The target is a putative transposase from Eubacteriales, a YhgA-like domain-containing protein.

Target sequence: MLFEVHYFQNIHWFQTDLQQVCGFLQRTNDKTALREYVKANEEVFSKLEEDTFDLLTVMSGIRAMKLIKRDVETVGGEFDMCKAFDDMMRDSKQEGIREGRREGERKTEERMNELIQKLVYAGRINDLLQASNNKKYRKKLMAELGIA

Starting binder: SEHEKLLNEAIEKFMKLPEKFSQEQVDAVWKYFKRIEKKLGDPEKALKIFLDVMDNSDDPEKVVEEMRKIDEKLSQ

Predicted complex (target, then binder):
């Protein structure tokens, strides 16, 4: 019967995670597709045995997985790859926010140094003293002097 | 790249196992592959070993036995 043949194929794949593992490994060069695949197969990837989690980490080359492995372990000793991707995405976003803040601070220091230099070279010492204590006045001077 | 080519060949072999191997034999091959990779600490070497085993035999029982022997030898 044609039903028997199709049903037989499905039974083989349901009793092992190999099909989902192969799907994961096929997508390791496209992190967006990989993340979508893991989410679409959450029933498998949220409950990985340790050996399978370790293998996927090694085969994928995603080093961050080793760093967060303990954080995604469930009570039953299984490992949640879905949580691993979510945590890595959140951590990458937080690092980007910190880098943006550091860059903004660096730019502020550069603008301040330029203001100081221009006021000193122009002999505008009273303006320099007033700018040190008044943000609104300082911004006015920067605009006047063409400081970005 | 060498890694990507090797991985693609291995995936193709893994996906075809159910065509000729029983569920028990598929589970055994998968189990031994994971153990071999863990003992070697080298995923490309483990993949090459698997591919060599698959290339040298079409007989599921011989494949499982060879994988088991390699796993056992690495335990020594």
């Amino acid at each position: 019967m044609l039903f028997e043949v199709h049903y037989f194929q499905n039974i083989h794949w349901f009793q092992t995670d190999l099909q989902q593992v192969c799907g994961f490994l096929q997508r390791t060069n496209d992190k967006t597709a990989l993340r979508e695949y893991v989410k679409a197969n959450e029933e498998v990837f949220s409950k990985l045995e340790e050996d399978t989690f370790d293998l996927l980490t090694v085969m994928s080359g995603i080093r961050a997985m080793k760093l967060i492995k303990r954080d995604v372990e469930t009570v039953g000793g299984e490992f949640d790859m879905c949580k691993a991707f979510d945590d890595m995405m959140r951590d990458s976003k937080q690092e980007g926010i910190r880098e943006g803040r550091r860059e903004g601070e660096r730019k502020t220091e550069e603008r301040m140094n330029e203001l100081i230099q221009k006021l000193v070279y122009a002999g505008r010492i009273n303006d320099l003293l007033q700018a040190s204590n008044n943000k609104k006045y300082r911004k006015k001077l920067m605009a006047e002097l063409g400081i970005a | 790249s060498e890694h990507e080519k090797l991985l693609n060949e291995a995936i193709e072999k893994f996906m075809k196992l159910p065509e000729k191997f029983s569920q028990e034999q598929v589970d055994a091959v998968w189990k031994y592959f994971k153990r071999i990779e863990k003992k070697l600490g080298d995923p490309e070497k483990a993949l090459k070993i698997f591919l060599d085993v698959m290339d040298n035999s079409d007989d599921p029982e011989k494949v499982v036995e060879e994988m088991r022997k390699i796993d056992e030898k690495l335990s020594q």

All structures and effects described here come from computer predictions, not measurements, and may not reflect real binding.

Does changing the binder's Ile11 to Leu and Asp27 to Ser cost us any binding? Yes, predicted binding drops sharply. In the starting design, Ile11 on helix 1 rests against the target's Cys22, Leu25 and Gln26, while Asp27 on helix 2 only grazes target Thr16. Leucine's different branching may fit less well, but the variant has no reliable placement on the target to check.

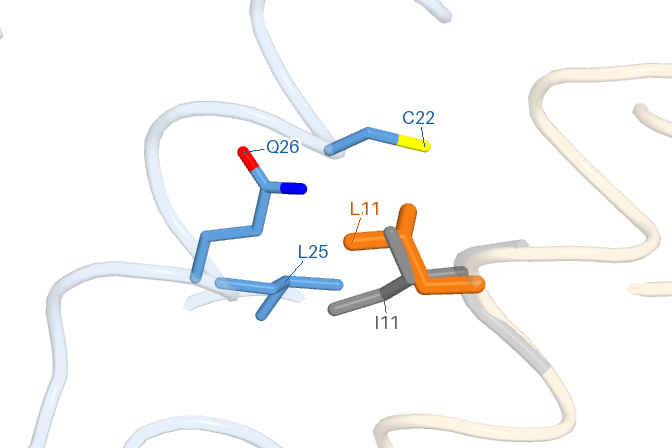
Ile11 to Leu, overlaid on the earlier pose, with the old side chain gray, the new one orange, and target Cys22, Leu25 and Gln26 blue. Here and below, any dashes link polar atoms that lie close in one sampled model; the text follows the consensus of the predictions, so the two can differ.

What happens to affinity with Gln23 to Ser and Pro43 to Thr in the binder? Predicted affinity falls. Gln23 lies against target Gln15, and Pro43 on helix 3 against target Val58 and Met59. The variant's position is too uncertain to show which replacement matters, and the starting design stays.

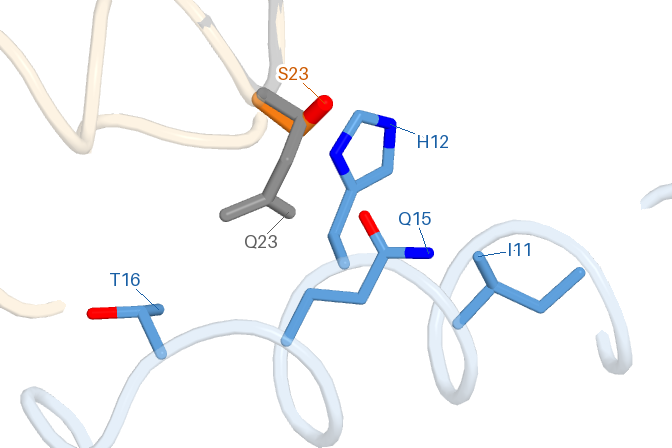
Gln23 to Ser, overlaid on the earlier pose, near target Gln15 and Thr16.

Plainly put, do Pro18 to Met and Glu37 to Phe help or harm the binder? They help predicted binding, making this the best design so far. Binder position 18 trades target Trp13 for Phe14, Leu18 and Gln19. Position 37 keeps target Leu55 and adds Asp54, though binder Met15 loses target Cys22. A longer nonpolar side chain and a ring in place of a charge probably cover the target's greasy surface better.

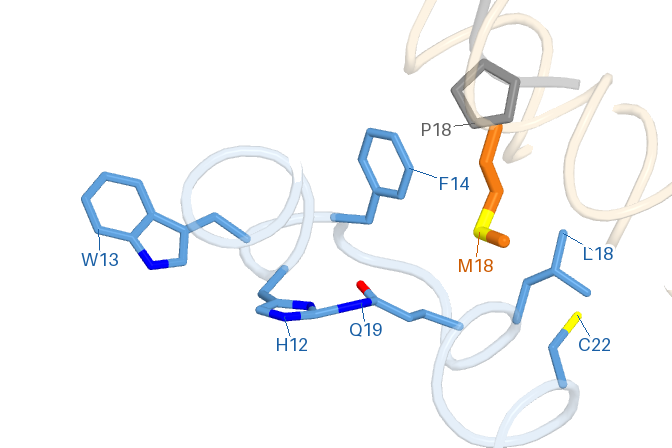
Pro18 to Met, with target Trp13, Phe14, Leu18 and Gln19.

Should Ile11 to Val, Phe37 to Tyr and Leu47 to Arg go into affinity maturation? No, together they severely undermine predicted binding. These binder positions had covered target Leu25 and Gln26, Asp54 and Leu55, and Met59, respectively. Adding a hydroxyl and a charge to largely nonpolar contacts could be costly, but no dependable pose emerges to confirm it.

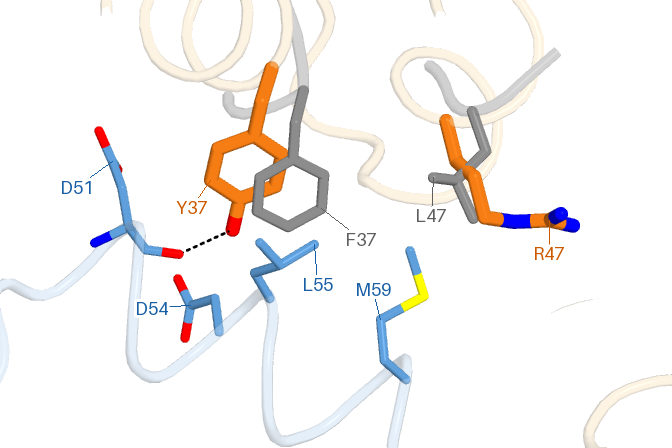
Phe37 to Tyr and Leu47 to Arg, with target Asp54, Leu55 and Met59.

Are Leu17 to Met and Gln23 to Lys enhancing, neutral or detrimental? Enhancing, the prediction says, and both join the best design so far. Binder position 17 still only brushes target Leu18, and position 23 loosens its contact with target Phe14, so local contacts don't explain the gain. Elsewhere, binder Ile11 regains target Cys22, Phe33 reaches Met59, and Phe37 swaps Asp54 for Val58.

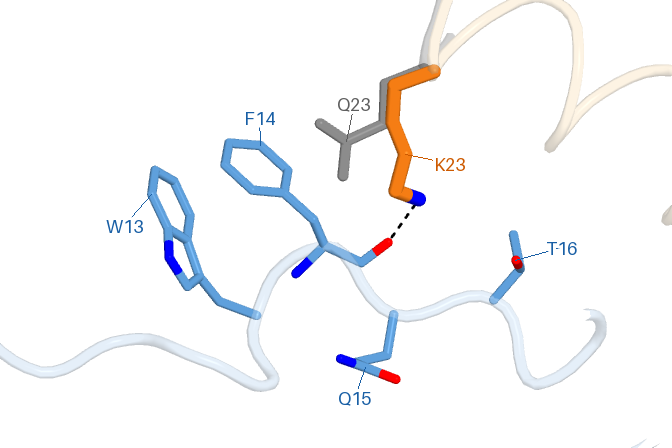
Gln23 to Lys, with target Phe14 and Gln15.

Does the binder attach better after Lys23 to His and Trp30 to Lys? No, it is expected to attach far less well. Binder Trp30 had hydrogen-bonded to target Asp17 while covering Leu18, Val21 and Leu55. Neither new residue holds a lasting contact, and the binder shifts. Replacing a broad ring with a charged chain on that hydrophobic patch is the likelier cause.

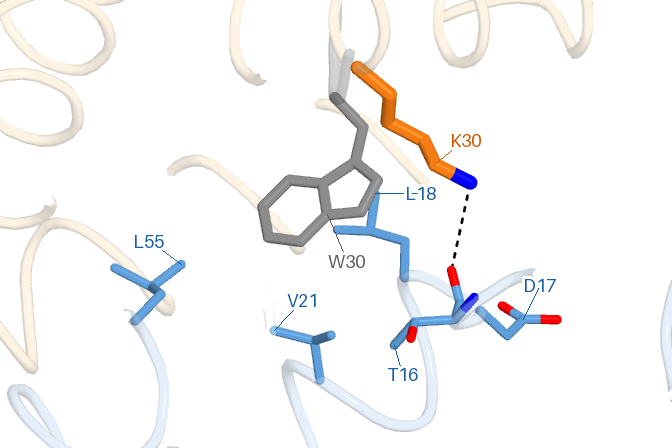
Trp30 to Lys, with target Asp17, Leu18, Val21 and Leu55.

Is there a binding cost to Phe14 to Ile and Phe37 to Val? Yes, some predicted binding is lost. Binder position 14 still meets target Leu18 and Cys22, and position 37 still meets Leu55 and Val58, but binder Phe33 loses target Met59. The smaller, branched side chains may fill the same spaces less fully.

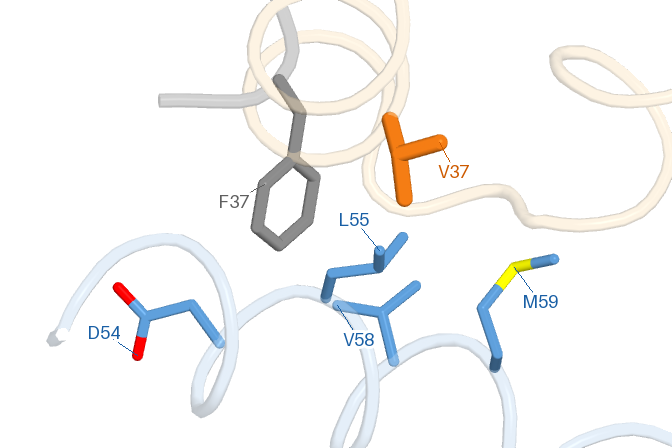
Phe37 to Val, with target Leu55, Val58 and Met59.

How does affinity respond to Leu7 to Asn, Lys23 to Leu and Lys34 to Ala? Predicted affinity plunges. Binder Asn7 hydrogen-bonds to the backbone of target Val58 but gives up Leu25, and Leu23 settles against target Asn10 and Phe14. Ala34 cannot keep the lysine's salt bridge to target Glu49 or hydrogen bond to Thr52. The binder shifts, and its new contacts apparently fail to repay the losses.

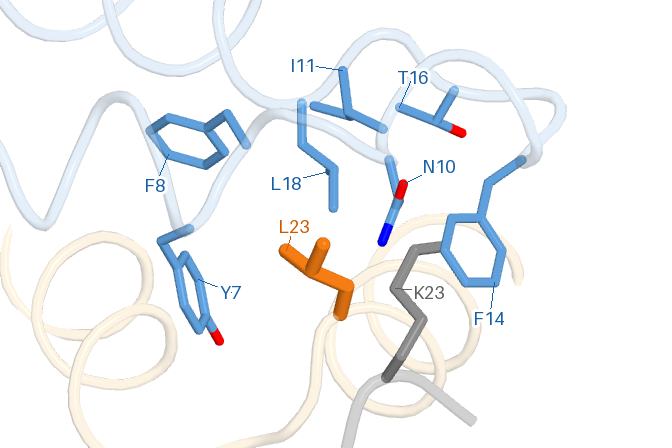
Lys23 to Leu, with target Asn10 and Phe14.

Do Trp30 to Met and Lys34 to Arg help or harm? They greatly harm predicted binding, leaving no trustworthy pose. Methionine lacks the ring and the NH group that binder Trp30 offers to target Asp17. Arginine keeps the charge of Lys34 but may fit differently between target Glu49 and Thr52. Either could be responsible.

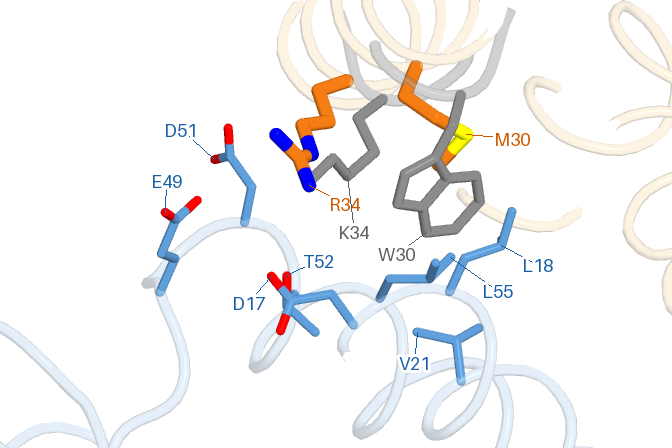
Trp30 to Met and Lys34 to Arg, with target Asp17, Leu18, Glu49 and Thr52.

Are Glu4 to Leu, Leu7 to Ser and Phe37 to Tyr worth taking forward? No, they are predicted to weaken binding badly. Binder Leu4 makes firmer contact with target Asn29, but small, polar Ser7 hardly reaches Leu25 and Met59. Tyr37 leaves target Val58 for the acidic Asp51 and Asp54, and binder Lys34 loses its bond to target Thr52. Thinner hydrophobic packing may be the problem.

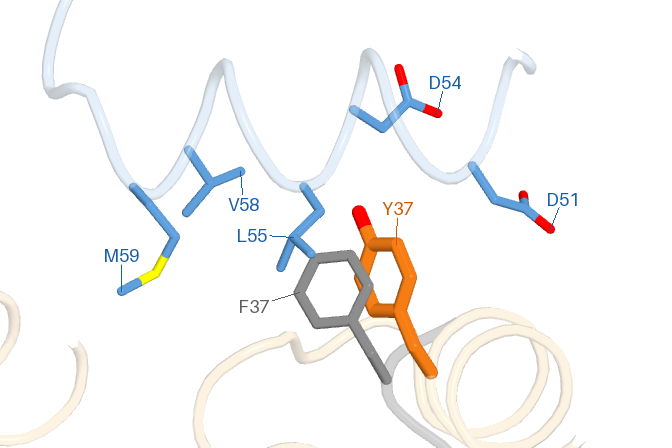
Phe37 to Tyr, with target Asp51, Asp54, Leu55 and Val58.

How should we classify Phe14 to Tyr with Lys38 to Gln? Strongly detrimental to computed affinity. Binder Tyr14 keeps target Leu18 and Cys22, but brings a hydroxyl to a nonpolar spot. Neutral Gln38 forfeits the salt bridge to target Asp51. Binder Lys34 picks up that bridge, evidently without rescuing the variant, and binder Met18 loses target Gln19.

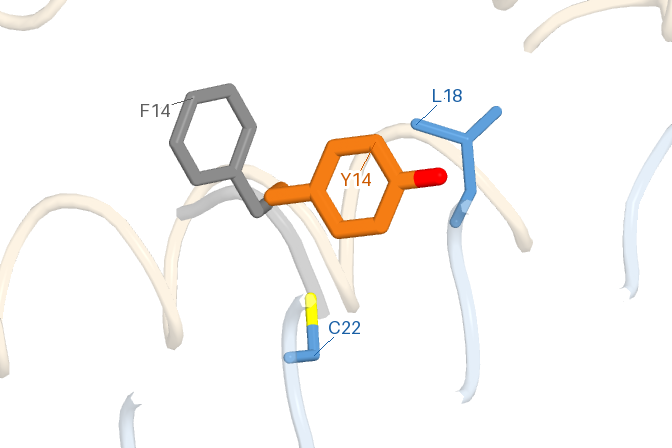
Phe14 to Tyr, with target Leu18 and Cys22.

Is attachment any better with Phe14 to Met, Lys23 to Ile and Phe37 to Tyr? No, it is predicted to be much poorer. Binder Met14 keeps target Cys22 but not Leu18, Ile23 finds no stable partner, and Tyr37 keeps Leu55 but not Val58. Every variant with Tyr37 has fared badly, which makes its hydroxyl a suspect, though it never appears alone.

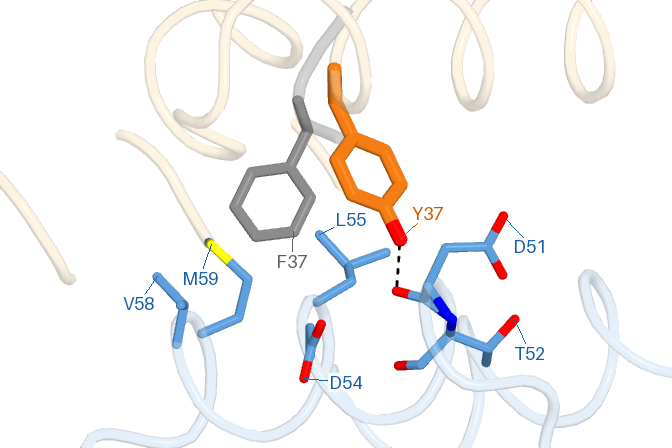
Phe37 to Tyr, with target Leu55 and Val58.

Do Leu7 to Val and Lys34 to Ala cost us binding? Yes, a great deal in the prediction. The shorter Val7 retains target Leu25 but loses Met59, as does binder Pro43. Ala34 merely skims target Asp51, with the links to Glu49 and Thr52 gone. Both positions seem to need reach, and position 34 probably needs its charge too.

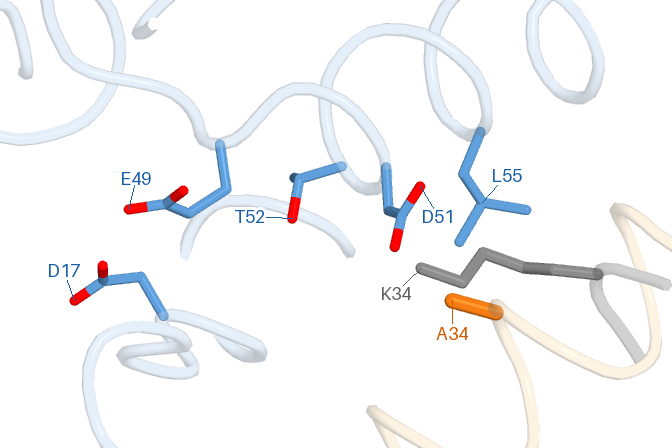
Lys34 to Ala, with target Glu49, Asp51 and Thr52.

What do Asp27 to Ile and Phe33 to Leu do to affinity? Modelled affinity falls. Binder position 27 slips from firm contact with target Thr16 to a light touch, and Leu33 no longer holds Leu55 or Met59. Binder Trp30 also loses target Leu55, suggesting that the ring at 33 supports the packing around it.

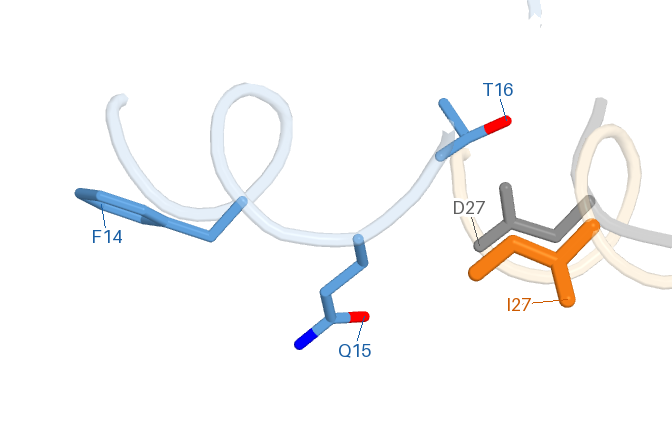
Asp27 to Ile, with target Gln15 and Thr16.

Do Ile11 to Val and Val26 to Thr help or harm? Neither, really: predicted binding is about the same, and the best design so far stays. Binder Val11 keeps target Cys22, Leu25 and Gln26, while Thr26 brushes target Leu18 just as valine did. Valine's tolerance here suggests that the earlier loss with Val11 owed more to Tyr37 or Arg47.

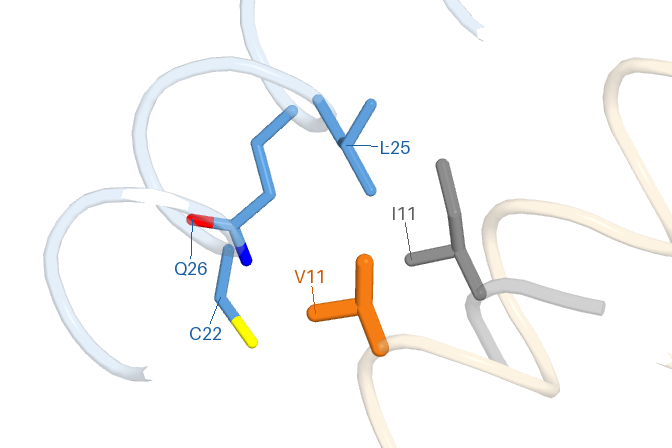
Ile11 to Val, with target Cys22, Leu25 and Gln26.

Should we adopt Asp27 to Leu, Phe37 to Ala and Leu47 to Tyr? No, predicted binding suffers heavily, and the binder has no convincing placement. Alanine is probably too small to replace Phe37 over target Leu55 and Val58. The new residues facing target Thr16 and Met59 could also contribute.

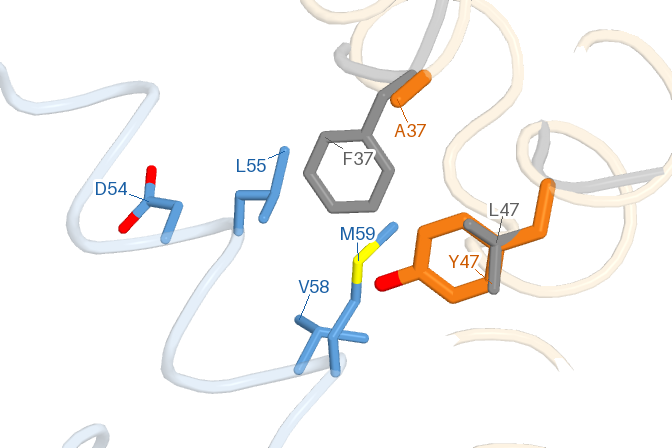
Phe37 to Ala and Leu47 to Tyr, overlaid on the earlier pose, with target Leu55, Val58 and Met59.

Is Phe14 to Met with Glu66 to Leu enhancing, neutral or detrimental? Enhancing in the model, giving a new best design so far. This time binder Met14 keeps both target Leu18 and Cys22, perhaps because its flexible chain adapts to them, and binder His3 gains target Met59. Position 66 on helix 4 has no persistent target contact before or after, so any effect there is probably indirect.

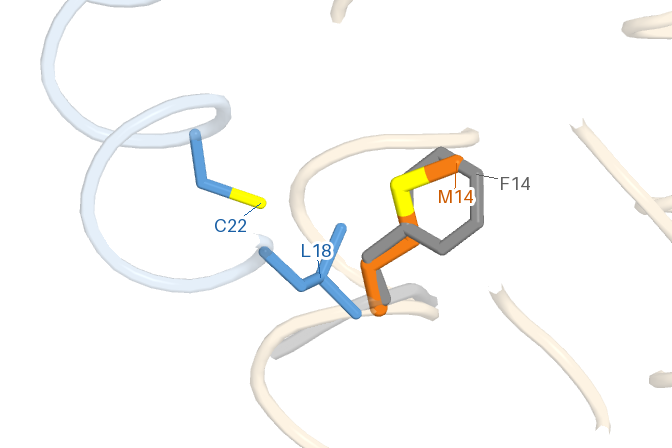
Phe14 to Met, with target Leu18 and Cys22.

Does the binder hold on better after His3 to Phe, Pro43 to Gly and Asp58 to Ser? Yes, it is predicted to, and all three enter the best design so far. Binder Phe3 gives up a hydrogen bond to the backbone of target Met59 but still lies against that residue, which may suit a nonpolar ring. Gly43 only grazes target Val58 and Met59, loop position 58 of the binder stays out of contact, and Phe37 regains target Asp54. The contacts don't single out a cause.

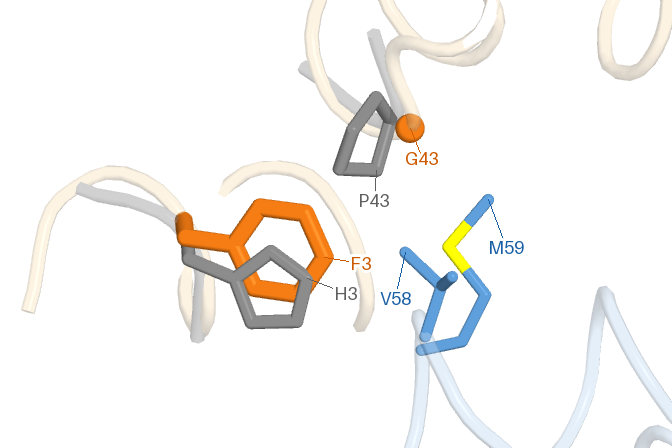
His3 to Phe and Pro43 to Gly, with target Val58 and Met59.

Is any binding lost with Met18 to Gln and Trp30 to Phe? Yes, the predicted loss is large. Binder Gln18 keeps target Leu18 but drops Gln19. Phe30 still covers target Leu18, Val21 and Leu55, yet cannot hydrogen-bond to Asp17. That missing bond may matter, as may the more polar side chain at 18.

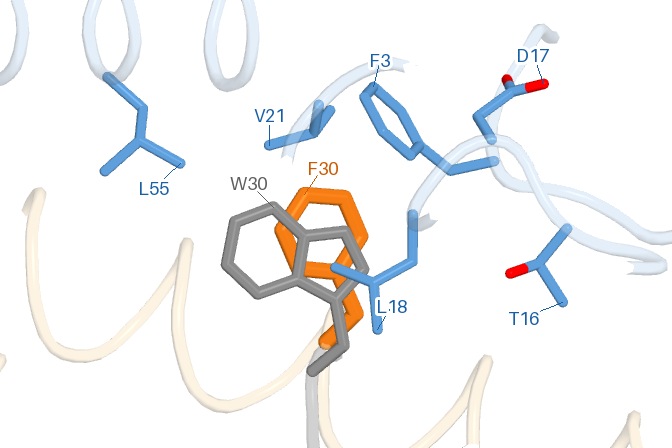
Trp30 to Phe, with target Asp17, Leu18, Val21 and Leu55.

The overall best design carries His3 to Phe, Phe14 to Met, Leu17 to Met, Pro18 to Met, Gln23 to Lys, Glu37 to Phe, Pro43 to Gly, Asp58 to Ser and Glu66 to Leu. It is predicted to bind far better than the start, with a confidently modelled interface.

Final binder: SEFEKLLNEAIEKMMKMMEKFSKEQVDAVWKYFKRIFKKLGDGEKALKIFLDVMDNSSDPEKVVELMRKIDEKLSQ

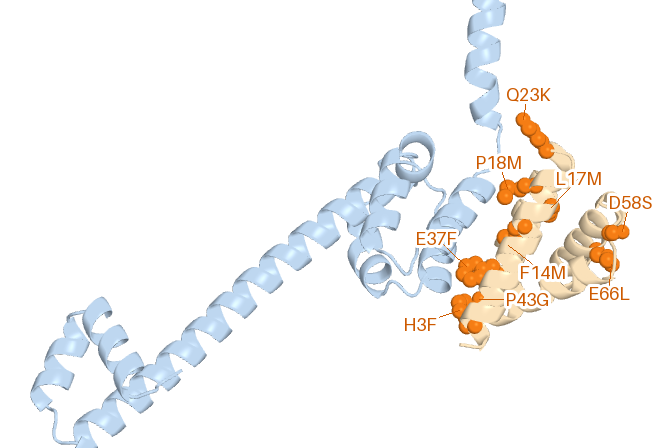
The final complex, with the target pale blue, the binder pale orange, and side chains that differ from the start as orange spheres.

So what does this target want? The predictions favor broad hydrophobic coverage, although mutations always came in groups, so individual preferences remain inferences. On binder helix 1, that means methionines at 14 and 18 over target Leu18, and isoleucine or valine at 11 against Cys22, Leu25 and Gln26. Binder Phe3, Leu7 and Leu47 gather around target Met59, while Phe33 and Phe37 on helix 2 cover both it and Leu55.

The predictions also favor a few well-placed polar links: binder Trp30 bonding to target Asp17 while covering Leu18, Val21 and Leu55, Lys34 pairing with Glu49 and Thr52, and Lys38 with Asp51. They argue against replacing those three binder residues, shrinking the side chains at 7, 33 or 37, or putting tyrosine at 14, 37 or 47.